The target is a cupin domain-containing protein from Alphaproteobacteria.

Target sequence: MSKNASMKSTPKQASTEVSNPASADLWLGLQVRAMRKSAGLSLKELAEKAGLSIGMISQIERGAASPSIRSLRQISEALKVPTSLFFQEGDIPPANEIGRIVRNNARRIMMLRQNGVSKELLTPDFSGTVELLLIRLEPGGTSGPEYYTHKGEEAGLVLCGAIKLWVEEDSYILKAGDSFRFKSTLPHRYCSASDEVTEVLWVDTPPYY

Starting antibody Fv, numbered sequentially along each chain: VH: DVQLKQSGPGLVQPSQSLSITCTVSGFSLTGSDVHWVRQSPGKGLEWLGVIFHNGKTKYNAAFISRLTISKDNSKSQVFFKMNSLQANDTGIYYCGREGAPGEIDYWGQGTSVTVSS VL: DIQMTQTTSSLSASLGDRVTISCRASQDIYNLLNWYQQKPDGTVKLLIYYAKQLQSGVPSRFSGSGSGTDYSLTISNLEQEDIATYFCQQSAELPYTFGGGTKLEIK

Structure prediction before any mutation:
Amino acid sequence: MSKNASMKSTPKQASTEVSNPASADLWLGLQVRAMRKSAGLSLKELAEKAGLSIGMISQIERGAASPSIRSLRQISEALKVPTSLFFQEGDIPPANEIGRIVRNNARRIMMLRQNGVSKELLTPDFSGTVELLLIRLEPGGTSGPEYYTHKGEEAGLVLCGAIKLWVEEDSYILKAGDSFRFKSTLPHRYCSASDEVTEVLWVDTPPYY
Amino acid sequence: DVQLKQSGPGLVQPSQSLSITCTVSGFSLTGSDVHWVRQSPGKGLEWLGVIFHNGKTKYNAAFISRLTISKDNSKSQVFFKMNSLQANDTGIYYCGREGAPGEIDYWGQGTSVTVSS
Amino acid sequence: DIQMTQTTSSLSASLGDRVTISCRASQDIYNLLNWYQQKPDGTVKLLIYYAKQLQSGVPSRFSGSGSGTDYSLTISNLEQEDIATYFCQQSAELPYTFGGGTKLEIK
């Protein structure tokens, strides 16, 4: 049996709600709490394993704070669950589209409200070798203050707006039409570089989430 | 609960070296960059250099010949050393953490340095 | 290097006034513009980042505006505690550079 059994109540709840920043934070927090309790961990134990403060975990679980990308991964690793569980469920596709087609109105979404970032899954699931995301940055949106890494390689294309991308000790401002590729094991982070919404088509191989 | 705490001497004689230790808490030096900035009388704030998460450094060209920044990740300490101080190096020296869009979001309390003539 | 200019080096105002401090960059900095407050005792804190974003814990009477090369910090309803020197700083590229500062005094 999957160690994700504790998620049965939360995905259903999130899939029926209108995209609202406050409810997205609460949904994410309820997922973290459910997984923590399923793992038999106290707030203190999860905080220690994730390298985060007890206050931070408590705020995330109550929907009072939105984790950074790095913090979410640290929580996921401490809980020994995939980060893919933090994407809200979309509508069920027709049988002939399952595993192949994602419709605009049925995308799975991860909202990182305090970061000013949302991530829409453009591939049907996480089982393939390629993961395609639409990353949306509000003005001031960011992956967070700390660098992060993961296995594989990633590439992207800026569709609108502009993004500042750090890779190791270098940084770049990329405008609409600019593209990038780097090994995901290099420490990286990003932020908006525009007073308009920034959208980036982002590819990971293998799937990050 | 991010904090940067500075220690080091406040009075330095000409031609001597300045050493400041910046001890950090609430974040990891392996995940963040730390900057050094000073303010001298009659000048605004002046960027001196950075030590990156990976230990590499970049320095303001005006100071590169006499400035060394290093760190000990396990002790959560960043070390600042500047050689051959002169009277115009008198000022307040700060360490600071780089935030998400590149701002210095948390500052050390500052180390007042006086270079007596 | 990107040059940051604050043309007003000092400013006198009365309690309750609205004051605006200007900052100009020598090139586009893509809203990567930050404002700092330095108190008379030398302590420095971030007020505004990313041109317009208010740092947590900073009173809402502080606000930022501008884009491209021209930016401003506005303090509405000036209070005694706002006696300080205010600096803009660009974080678009290294070396990070600061404006010359604007010292705010209460008449």

The structures and effects described here are all computed predictions, not measurements.

## Variant 1: VH G31V + G99Y

Together, VH G31V + G99Y are predicted to diminish binding. VH V31 keeps the backbone hydrogen bond to target Y147 and adds packing against target R70 and E146. VH Y99 reaches target P145, but VH 99 and A100 both lose their backbone bonds to target R189, and VL Y50 loses one to target S192. These losses may outweigh the new packing, though neither edit can be blamed alone. The starting design remains the running best.

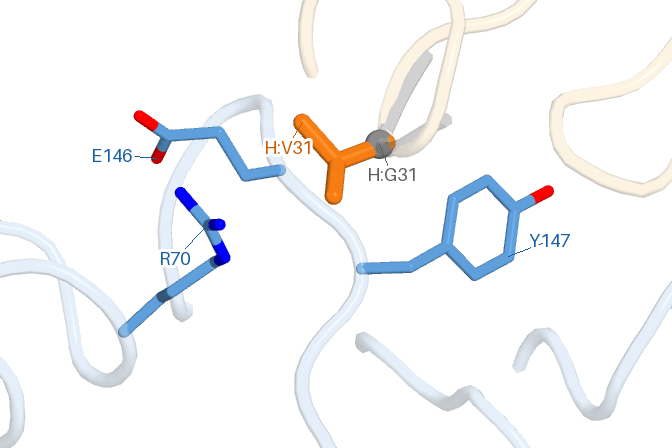
VH G31V beside target R70, E146 and Y147, with the old side chain gray, the new one orange and target residues blue. These views use one predicted model apiece and draw its polar contacts as dashes; a bond that most other predictions lack is treated as absent in the text.

## Variant 2: VH S32L

VH S32L is predicted to boost binding. Serine only grazes target P145 and E146, whereas leucine packs against P145. Covering the nonpolar proline ring plausibly outweighs the loss of the backbone bond from VH A100 to target R189. The edit joins the running best.

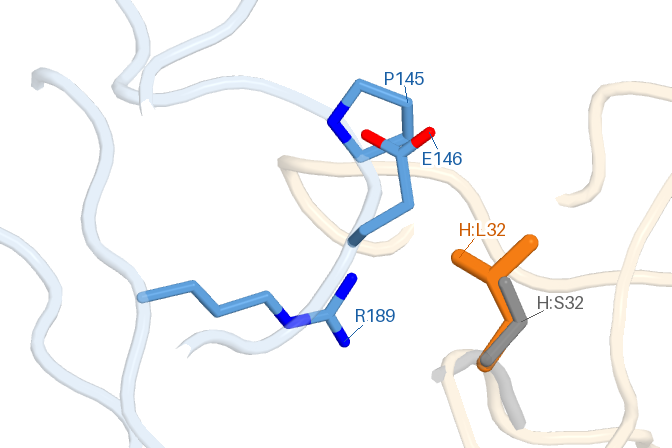
VH S32L with target P145, E146 and R189.

## Variant 3: VH A100S

With VH A100S, predicted binding hardly changes. Alanine lightly touches target T142, G144, P145 and R189; serine hydrogen-bonds to T142 and the G144 backbone. These bonds may only repay the cost of taking the hydroxyl out of water. Alanine stays.

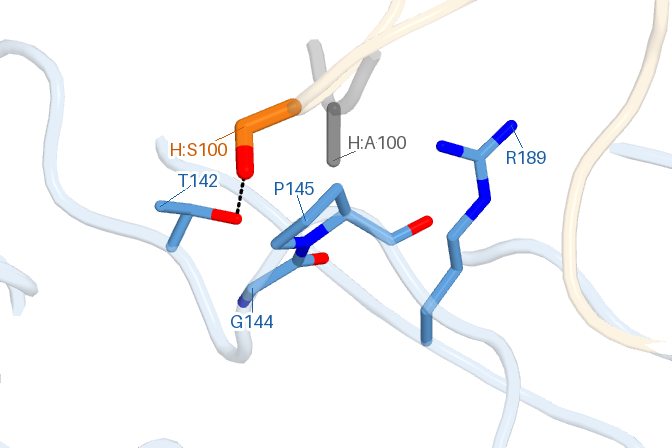
VH A100S with target T142, G144, P145 and R189.

## Variant 4: VH A100V

The model predicts that VH A100V diminishes binding. Valine replaces alanine's light contacts with packing on target G144, P145, W166, R189 and C191, but VH G99 loses its backbone bond to R189. Since serine is tolerated, the branched side chain probably crowds the loop. The edit is dropped.

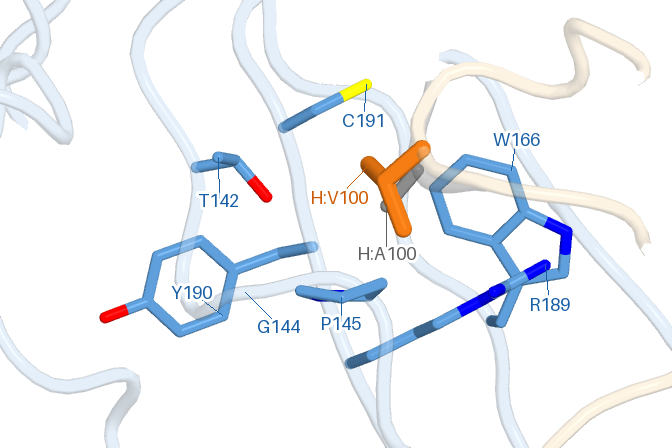
VH A100V among target G144, P145, W166, R189 and C191.

## Variant 5: VH G31H

VH G31H leaves predicted binding about level. Histidine preserves the backbone bond to target Y147, packs on target R70 and E146, and hydrogen-bonds to R70. The added contacts bring no evident gain, so glycine stays.

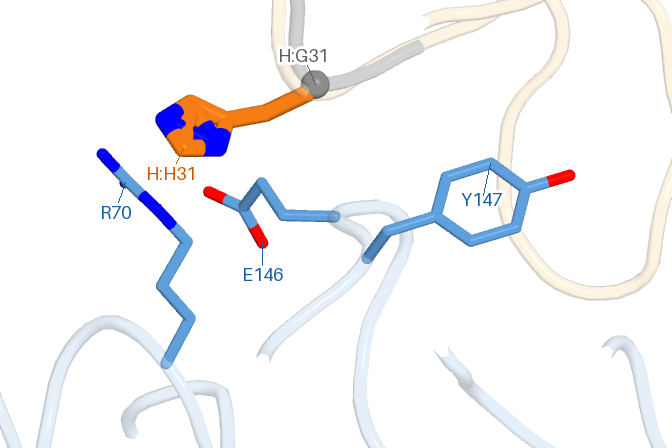
VH G31H with target R70, E146 and Y147.

## Variant 6: VL Y30E

VL Y30E is predicted to diminish binding sharply. Tyrosine lies against target I173, K175 and A193, while glutamate offers only a salt bridge to K175. A charge pair seems a poor substitute for a ring covering nonpolar surface. The running best keeps tyrosine.

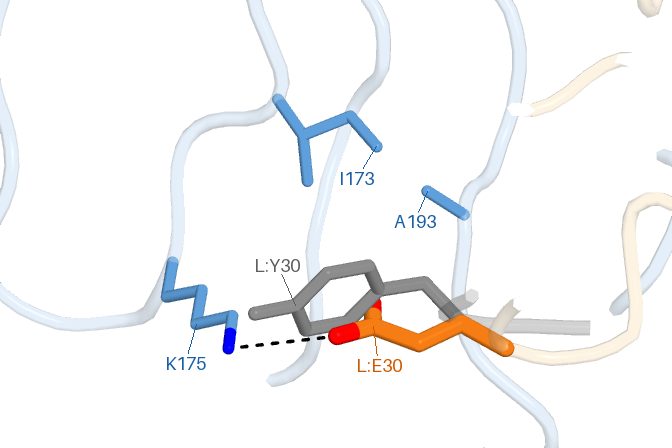
VL Y30E with target I173, K175 and A193.

## Variant 7: VH P101F

A boost in binding is predicted for VH P101F. Proline packs only on target C191; phenylalanine also covers target G140 and T142. Glycine leaves its backbone exposed, which suits a flat ring. VH A100 also regains its bond to target R189, and VL N31 gains one to target D195, so the benefit may be partly indirect. This edit is carried forward.

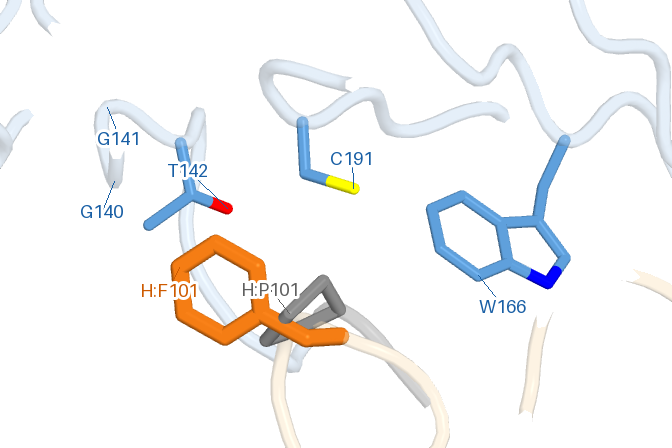
VH P101F with target G140, T142 and C191.

## Variant 8: VL Q53M

Predicted binding is essentially unchanged by VL Q53M. Glutamine only brushes target P139, and methionine makes no lasting contact, suggesting a position too peripheral to matter much. Glutamine remains.

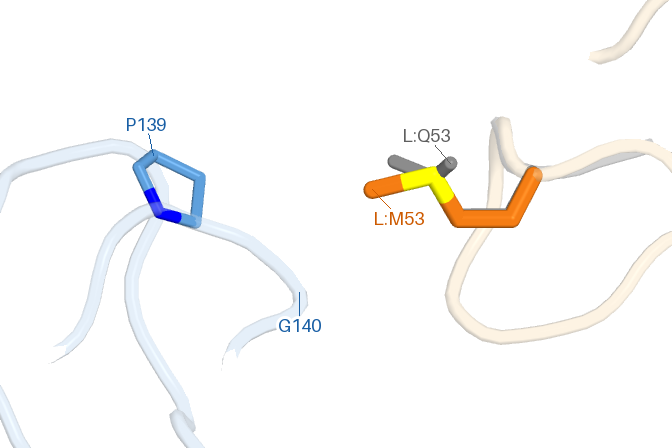
VL Q53M near target P139 and G140.

## Variant 9: VH G99A

VH G99A has little predicted effect on binding. Alanine retains glycine's backbone bond to target R189 and adds no contact. A methyl group apparently fits, but the running best keeps glycine.

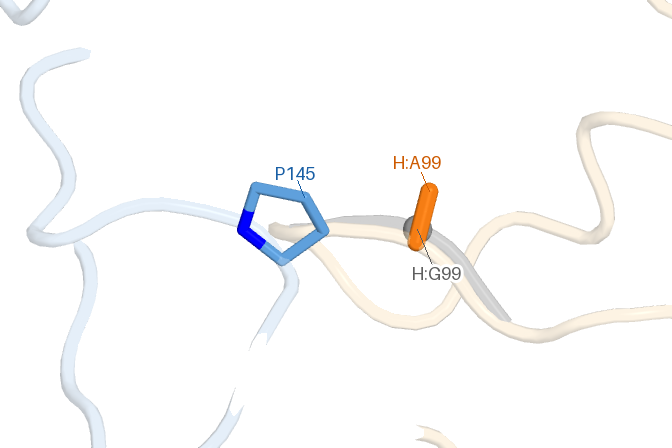
VH G99A near target P145.

## Variant 10: VL Y50W + E93W

The pair VL Y50W + E93W is predicted to boost binding. Like tyrosine, VL W50 packs on target P139, G140 and S192 and bonds to the S192 backbone. It adds packing on target S194, while giving up hydrogen bonds to the S194 backbone and S192 side chain. VL E93 scarcely reaches target K164, whereas W93 packs on target I173. Broader aromatic coverage may explain the gain, but the two contributions cannot be separated. Both enter the running best.

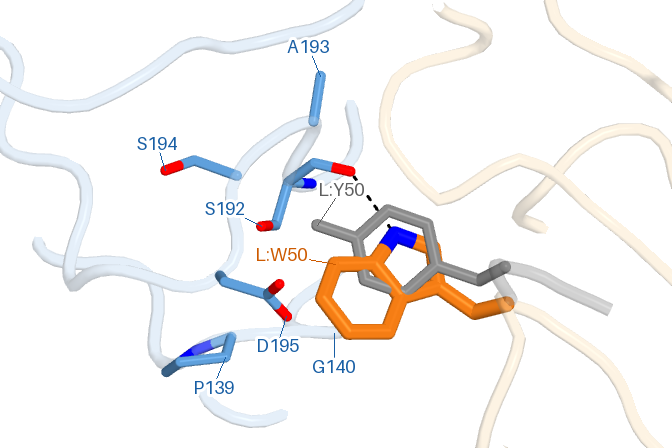
VL Y50W with target P139, G140, S192 and S194.

## Variant 11: VL Y30F

After VL Y30F, predicted binding is much the same. Phenylalanine loses the hydrogen bond that tyrosine makes to target K175 in the running best, but still packs on target I173, K175 and A193. Alongside the glutamate result, this suggests that the ring matters more than the hydroxyl. Tyrosine is retained.

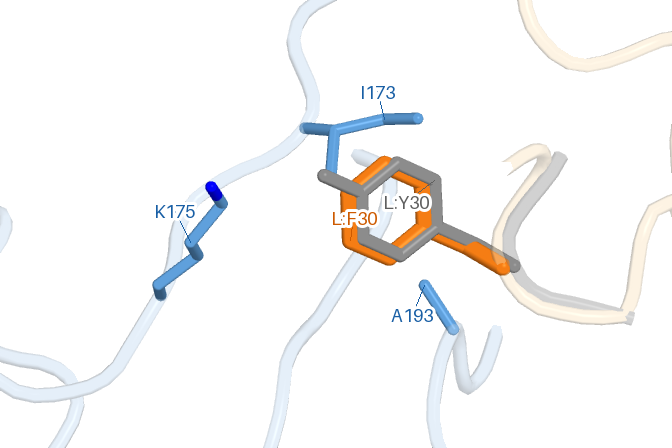
VL Y30F with target I173, K175 and A193.

## Variant 12: VL N31H

VL N31H is predicted to be roughly neutral for binding. Packing on target D195 replaces asparagine's hydrogen bond to it, and VL K52 loses its salt bridge to the same aspartate. The new contact may offset these losses, or they may matter little. Asparagine stays.

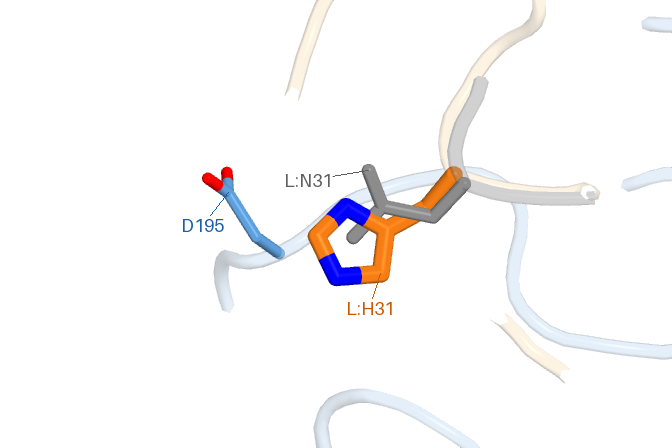
VL N31H beside target D195.

## Variant 13: VH G99L

Binding is predicted to diminish with VH G99L. Leucine packs on target P145 but forfeits the backbone bond to target R189, and VH A100 no longer packs on target G144. Tyrosine also lost the R189 bond while alanine kept it, so bulk here likely displaces the loop. The edit is not kept.

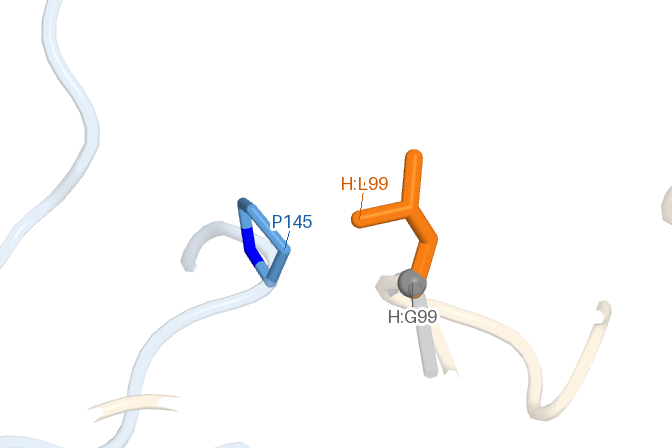
VH G99L beside target P145.

## Variant 14: VL N31L

VL N31L makes no appreciable difference to predicted binding. Leucine trades the hydrogen bond to target D195 for packing on target S194 and D195, and the VL K52 salt bridge again disappears. As with histidine, these polar links appear replaceable. The running best is unchanged.

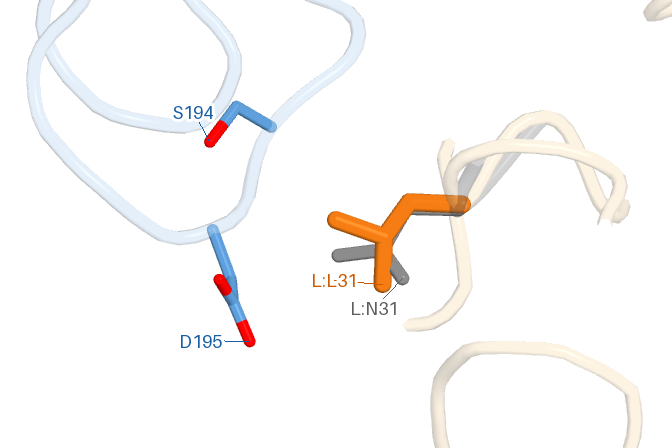
VL N31L with target S194 and D195.

## Variant 15: VH G31N

Predicted binding holds steady with VH G31N. Asparagine adds packing on target E146 and, like every residue tried here, keeps the backbone bond to target Y147. That bond seems indifferent to the side chain. Glycine is retained.

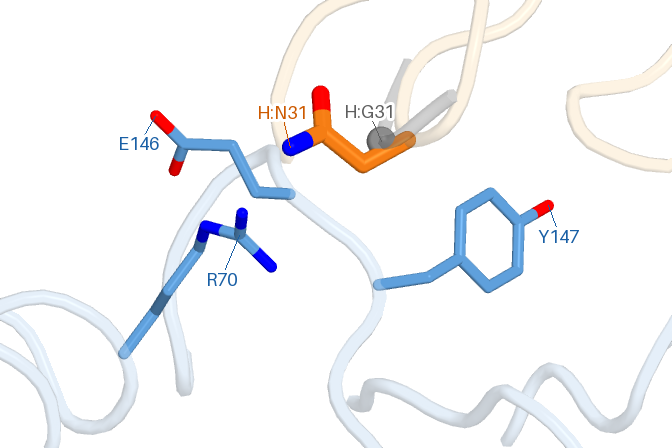
VH G31N with target R70, E146 and Y147.

## Variant 16: VH H53R + VL A92E

Combining VH H53R + VL A92E is predicted to diminish binding. Arginine keeps histidine's packing on target Y147 and P187 but loses target E168. VL E92 keeps the backbone bond to target K164 and now touches target I173, which VL W93 ceases to contact. The salt bridge between VH D33 and target R189 also breaks. Either edit could be responsible, and neither is kept.

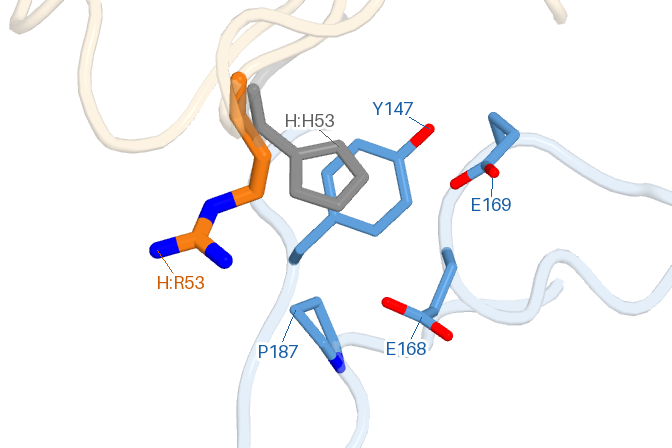
VH H53R with target Y147, E168, E169 and P187.

## What the target wants

The best design overall is variant 10, carrying VH S32L + P101F and VL Y50W + E93W. It is predicted to bind far better than the start, with a confidently modelled interface.

Final sequence: VH: DVQLKQSGPGLVQPSQSLSITCTVSGFSLTGLDVHWVRQSPGKGLEWLGVIFHNGKTKYNAAFISRLTISKDNSKSQVFFKMNSLQANDTGIYYCGREGAFGEIDYWGQGTSVTVSS VL: DIQMTQTTSSLSASLGDRVTISCRASQDIYNLLNWYQQKPDGTVKLLIYWAKQLQSGVPSRFSGSGSGTDYSLTISNLEQEDIATYFCQQSAWLPYTFGGGTKLEIK

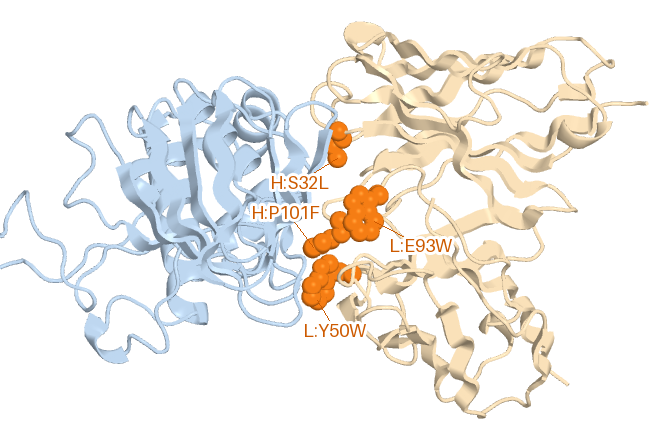
The final complex, with the target pale blue, the binder pale orange and side chains that differ from the start as orange spheres.

The predictions favor nonpolar coverage: leucine at VH 32 against target P145, phenylalanine at VH 101 over target G140, T142 and C191, and an aromatic ring at VL 30 across target I173, K175 and A193. Tryptophans at VL 50 and 93 are favored as a pair.

They also favor preserving the polar network around target R189: salt bridges from VH D33 and E98, and backbone bonds from VH 99 and 100. Those two loop positions suit small residues, glycine or alanine at 99 and alanine or serine at 100. VH F52, N54, K56 and K58 engage target E169 or D170, although they go untested.

VH 31, VL 31 and VL 53 tolerate the single edits tried, without gain. The predictions argue against bulk at VH 99, branching at VH 100, glutamate at VL 30, and the combination VH H53R + VL A92E.